Target, a PqqD family protein from the Cyanobacteriota/Melainabacteria group: MMRPKRNPDVQTKMLPDGHVVIFSKQSDWAHTITPLAAIAWEFCDGEHSVDEIVSQVLAYSSDSTAAEIQPAICELLNDFAQGGLVSDTSA

Starting binder, a 117-residue nanobody: QVQLVESGGGLVQPGGSLRLSCAASRSIERFRYVGWYRQAPGKERESVASHENGRPPEYADSVKGRFTISRDNAKNTVYLQMNSLKPEDTAVYYCTTIDRFFGRLSWGQGTQVTVSS

The site combines a helical face of the target (L36, A37 and residues from E68 to Q82) with strand residues T32 and I33 and loop residues T34, S61, D63 and S64. Numbering is sequential along each chain, without an antibody scheme. All structures and effects on binding described here are computed, and none has been measured.

The starting design is the first lead. In its CDR1, R26 packs against target E75 and forms a salt bridge with D79, while R30 pairs with both acids. Binder S27 hydrogen-bonds to E75, and binder E29 to target S64. In CDR3, R100 and F101 hydrogen-bond to target T34, and F101 and F102 lie against a largely hydrophobic patch. Substitutions are always in the binder.

Step 1 introduces R26N and R100H. All told, this variant is predicted to bind much more weakly than the current lead. It cannot be placed reliably on the target. Asparagine lacks the charge that pairs R26 with target D79, and histidine may fit less well against target L36, but the two effects cannot be separated.

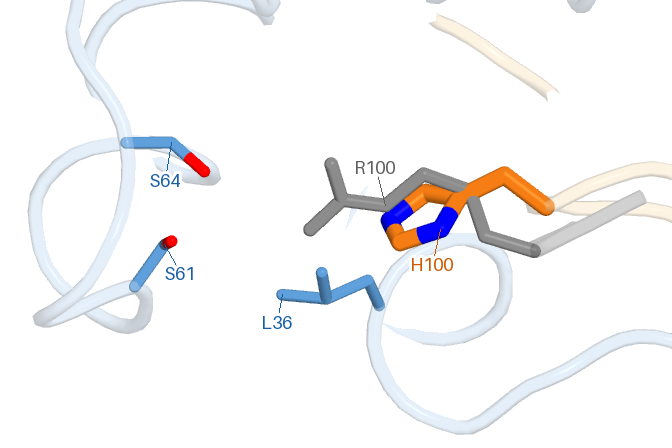
R100H near target L36, S61 and S64, with the old side chain gray, the new one orange and target residues blue. Dashes in these pictures mark polar contacts in a single prediction; the text goes by what most predictions agree on, which may be fewer bonds.

Step 2 combines S27T and R30V. Predicted binding is impaired, and the docking is again uncertain. Threonine retains a hydroxyl like that of S27, whereas valine cannot form the salt bridges of R30 with target E75 and D79, making position 30 the likelier cause.

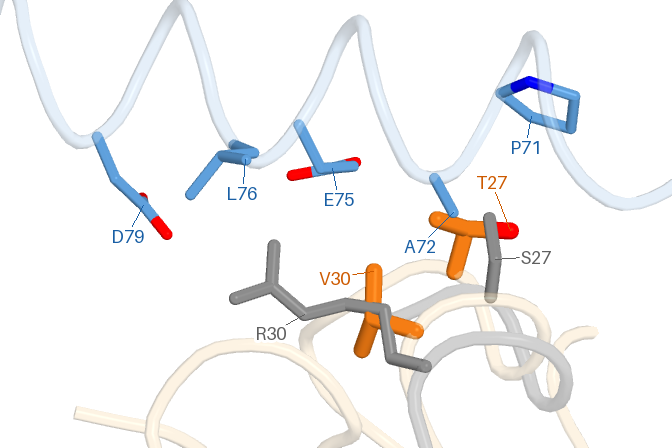
R30V and S27T beside target P71, A72, E75, L76 and D79.

Step 3 tests R26Y and R100E. Modelled binding strength seems far lower than for the current lead, with no dependable arrangement of the complex. Tyrosine removes the positive charge facing target D79, and glutamate adds a negative one near an already acidic surface. Either could contribute.

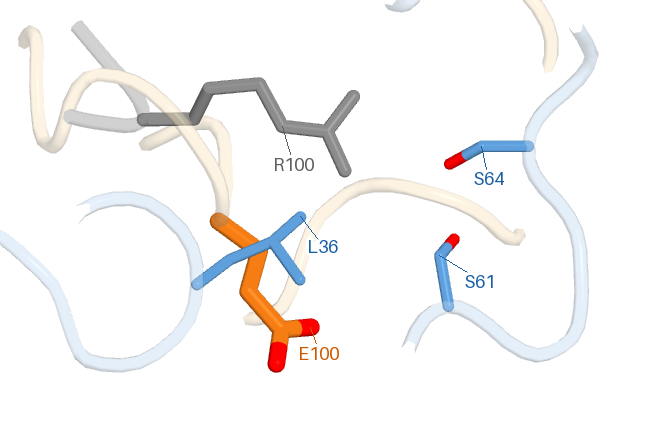
R100E with target L36, S61 and S64.

Step 4 pairs S27G with R30I. The variant is expected to bind more weakly, and its position on the target is unresolved. Glycine has no hydroxyl to offer target E75, and isoleucine leaves E75 and D79 without a charged partner at position 30.

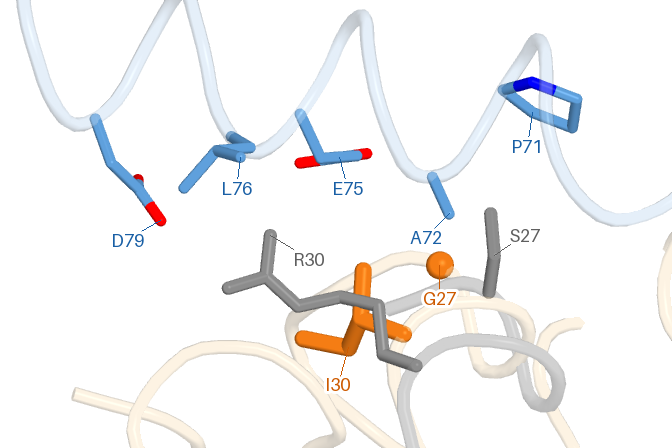
R30I and S27G near target P71, A72, E75, L76 and D79.

Step 5 introduces R26S and F101I. Computed binding is severely impaired, and no trustworthy complex emerges. In the current lead, the F101 ring contacts target L36, A37, A72, I73 and L76. Isoleucine is hydrophobic but smaller and may underfill this pocket, while serine gives up the salt bridge to target D79.

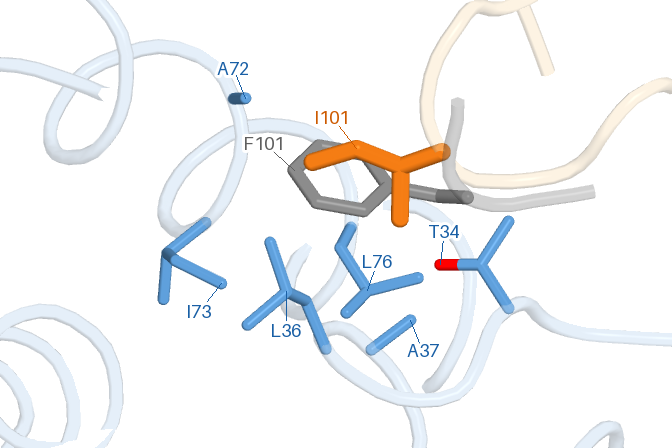
F101I among target T34, L36, A37, A72, I73 and L76.

Step 6 makes R30S and R104Q. Predicted binding strength falls far below that of the current lead, and the binder has no well-defined placement. R104, in CDR3, only grazes target H31, so the loss of the R30 salt bridges is the more plausible explanation.

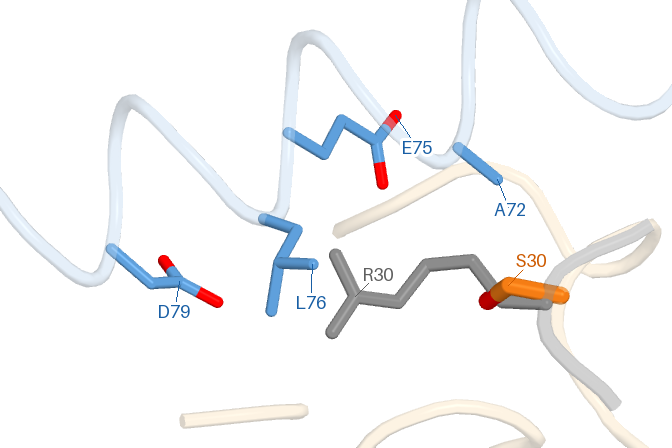
R30S facing target A72, E75, L76 and D79.

Step 7 combines R26F and R104L. Overall, the variant is predicted to bind much more weakly, again without a reliable docking. Phenylalanine might pack against target E75 but cannot pair with D79. Since R104 is peripheral, suspicion falls mainly on position 26. The starting design remains the lead.

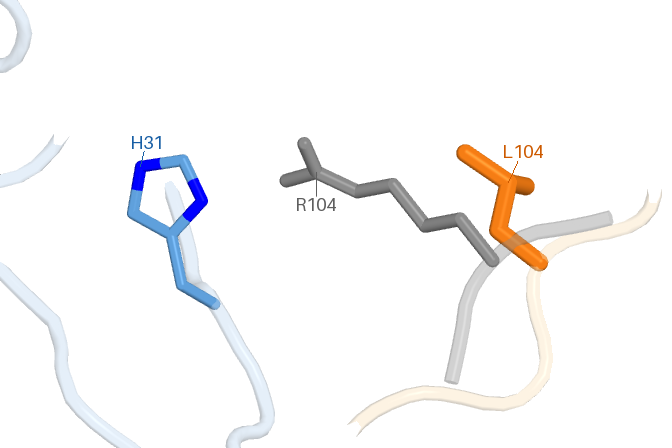
R104L near target H31, with the variant laid onto the earlier design's pose.

Step 8 introduces E29Y and, in CDR2, N53R. Predicted binding is improved, and the variant becomes the current lead. Binder E29 sits close to the like charge of target E68. Tyrosine removes that pairing, packs against target S64, E68, I69 and A72, and hydrogen-bonds to S61 instead of S64.

Where N53 makes no lasting contact, R53 forms salt bridges with target D63 and E68 and a hydrogen bond to the D63 backbone. Both substitutions plausibly suit this acidic region, although their shares of the gain are unknown.

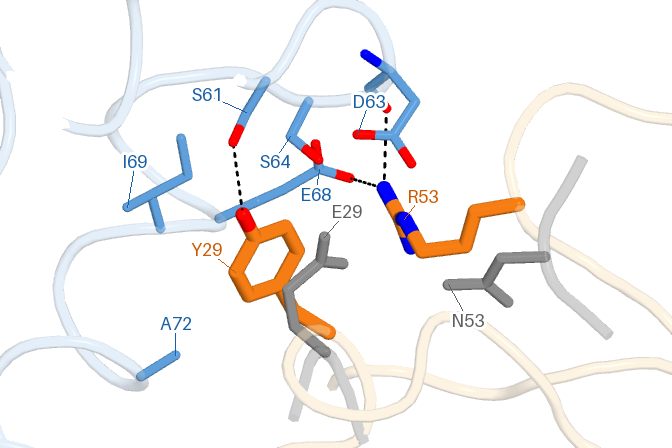
E29Y and N53R with target S61, D63, S64, E68, I69 and A72.

Step 9 tests Y29F and R30A. Computed binding strength seems lower than for the current lead. Phenylalanine keeps the tyrosine's packing but loses the hydrogen bond to target S61. Alanine gives up the salt bridges to target E75 and D79 and only brushes A72. The S27 hydrogen bond to target E75 and the R53 salt bridge to target E68 also disappear, suggesting a wider loosening.

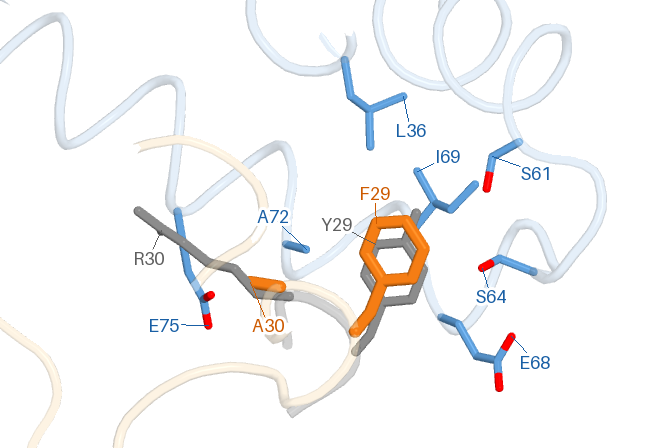
Y29F and R30A near target S61, S64, E68, I69, A72 and E75.

Step 10 pairs R30S with R100L. On balance, this variant is expected to bind more weakly. Serine scarcely reaches target A72 and E75. Leucine keeps the backbone hydrogen bond to target T34 and the packing on L36, but not the salt bridge that R100 makes with D63 in the current lead. Binder S27 loses a hydrogen bond to target E75, and R53 loses its links to E68 and the D63 backbone. Reduced charge complementarity probably accounts for the decline.

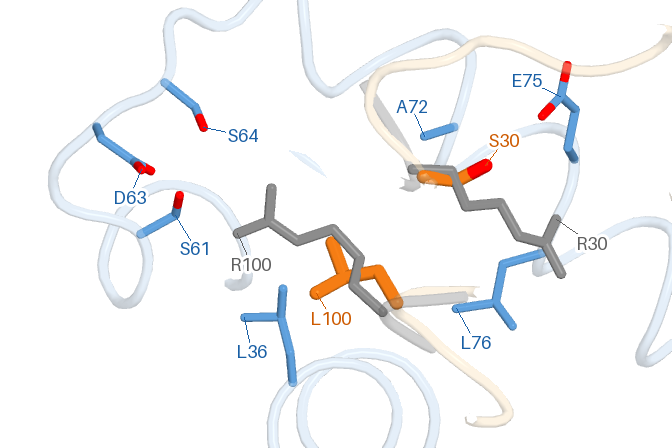
R100L and R30S with target L36, D63, A72, E75 and L76.

Step 11 makes S27L and R104N. Modelled binding is improved, and this variant takes over as the current lead. Leucine keeps the backbone hydrogen bond to target E75 and trades the serine's side-chain bond for packing against P71 and E75. Position 104 has no stable contact before or after, so the added nonpolar packing is the likelier source of the gain, though it is not isolated. Binder Y29 also switches its hydrogen bond from target S61 to S64, and R53 releases the D63 backbone.

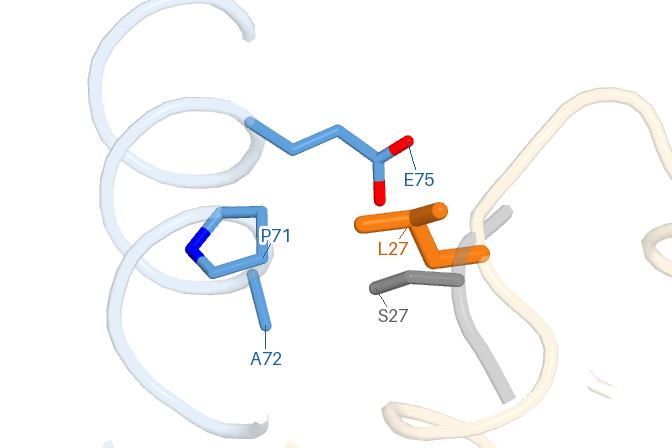
S27L beside target P71, A72 and E75.

Step 12 combines R26F and R30N. Predicted binding strength is far lower than for the current lead, and the complex cannot be modelled with confidence. Both arginines facing target E75 and D79 are gone, and the substitutions carried forward evidently do not compensate.

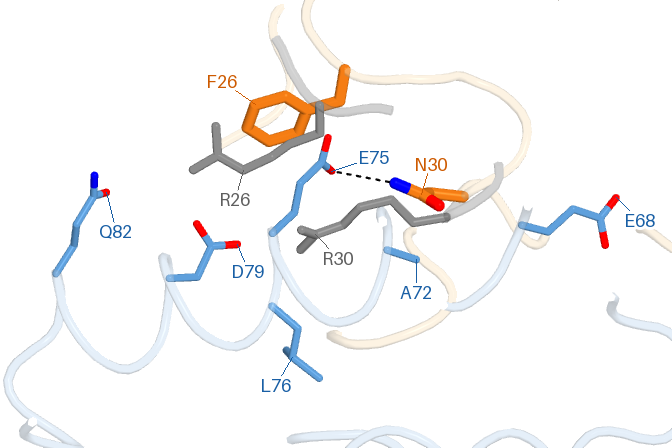
R30N and R26F facing target A72, E75, L76, D79 and Q82.

Step 13 introduces L27S and Y29L. Taken together, they give a variant predicted to bind much more weakly. Serine retains the backbone bond to target E75 but loses the packing on P71 and E75. Leucine at 29 packs only against target E68, abandoning S64, I69 and A72. Binder R100 gains contacts with target L36 and S61, apparently too little to offset the thinner CDR1 interface.

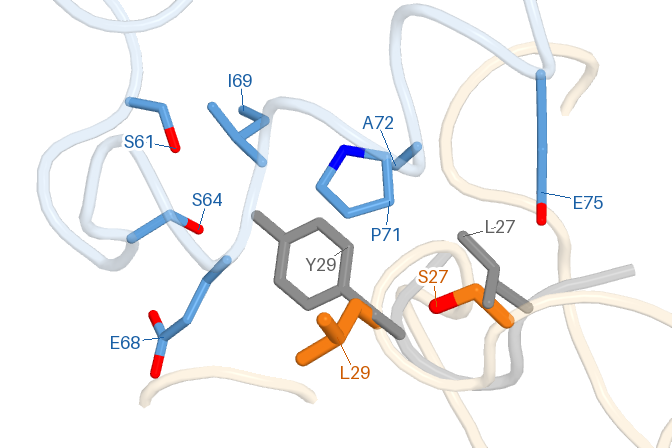
Y29L and L27S near target S64, E68, I69, P71, A72 and E75.

Step 14 tests Y29I and R53I. Predicted binding is roughly preserved, and the current lead is retained. I29 packs only against target E68, while I53 exchanges the salt bridge to E68 for packing on D63. Binder R100 gains a hydrogen bond to target S64, and F102 loses contact with target F80.

The contacts do not readily explain the tie. It indicates that neither Y29 nor R53 is indispensable, and hints that removing the original glutamate may matter more than adding an aromatic ring.

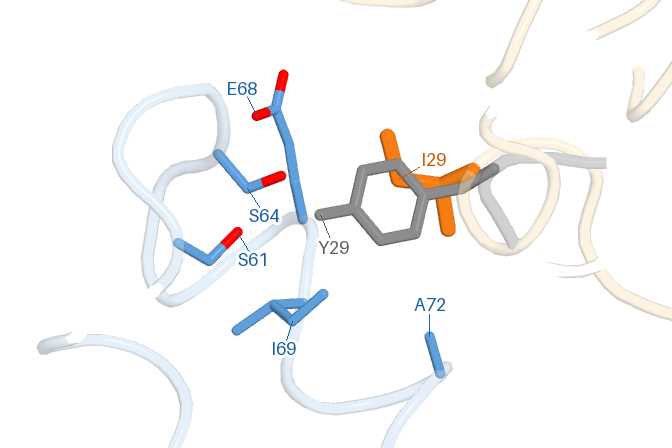
Y29I with target S61, S64, E68, I69 and A72.

Step 15 pairs R30A with G103P. Computed binding strength seems far lower than for the current lead. In CDR3, proline packs against target H19, T32 and T34, where glycine only skims T34, and R100 gains a hydrogen bond to target S64. However, A30 makes no steady contact, R26 stops packing on target E75, and Y29 leaves S64. The missing salt bridges may outweigh the new packing, or proline may constrain the loop unfavorably.

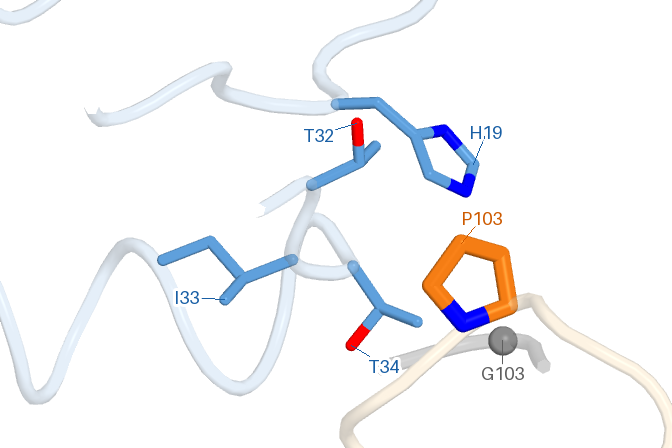
G103P beside target H19, T32, I33 and T34.

Step 16 makes R26N and F101W. The variant is expected to bind far more weakly. Tryptophan preserves the pocket contacts and the backbone bonds to target T34, and adds a hydrogen bond to the A72 backbone. Asparagine loses the D79 salt bridge and hardly contacts target E75. This points to position 26, although a cost from the larger ring cannot be excluded.

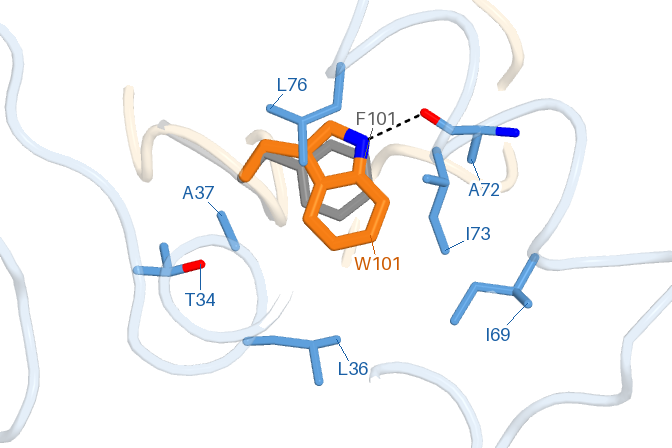
F101W among target T34, L36, A37, A72, I73 and L76.

Step 17 combines R30K and F102Q. Predicted binding is greatly impaired, and the binder's placement is uncertain. Polar glutamine is probably a poor replacement for a ring lying against target I33, L76, D79 and F80. Lysine keeps the charge at position 30 but may not bridge E75 and D79 as arginine does; this pairing cannot settle the question.

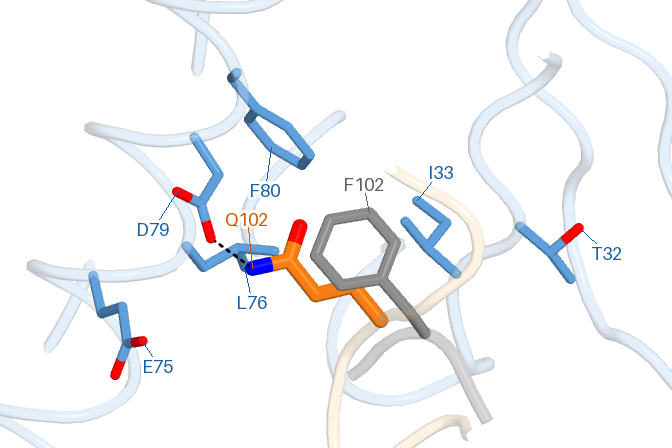
F102Q near target I33, L76, D79 and F80.

The best design overall is the lead from step 11, carrying S27L, E29Y, N53R and R104N. It is predicted to bind far better than the starting design, with moderate confidence in the modelled interface.

Final sequence: QVQLVESGGGLVQPGGSLRLSCAASRLIYRFRYVGWYRQAPGKERESVASHERGRPPEYADSVKGRFTISRDNAKNTVYLQMNSLKPEDTAVYYCTTIDRFFGNLSWGQGTQVTVSS

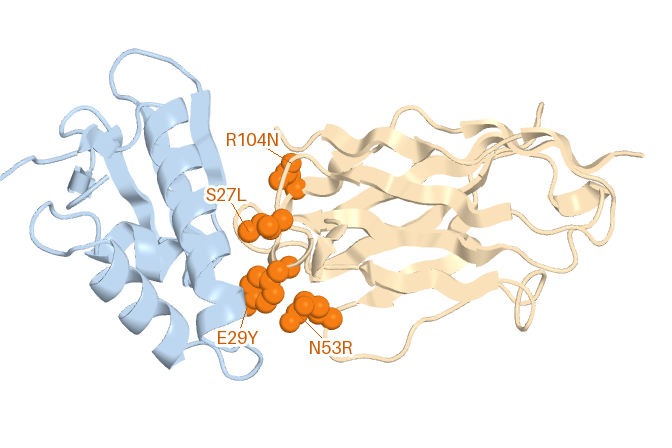
The final complex, with the target pale blue, the binder pale orange and side chains that differ from the start as orange spheres.

For this target, the predictions favor positive charge on the acidic surface around a hydrophobic core. Arginines at binder positions 26 and 30 engage target E75 and D79, and every variant replacing either fares worse, though always alongside another substitution. Phenylalanines at 101 and 102 cover the patch around target I33, L36, I73, L76 and F80, while the backbone at 100 and 101 hydrogen-bonds to T34.

At the edges, the predictions favor leucine at binder position 27 against target P71, an uncharged residue such as tyrosine at 29 near E68, and arginine at 100 near D63. Position 53 accepts arginine or, together with I29, isoleucine, and position 104 makes no steady contact. The changes to avoid appear to be neutralizing position 26 or 30, placing acids near target D63 and E68, and putting smaller or polar side chains at 101 and 102.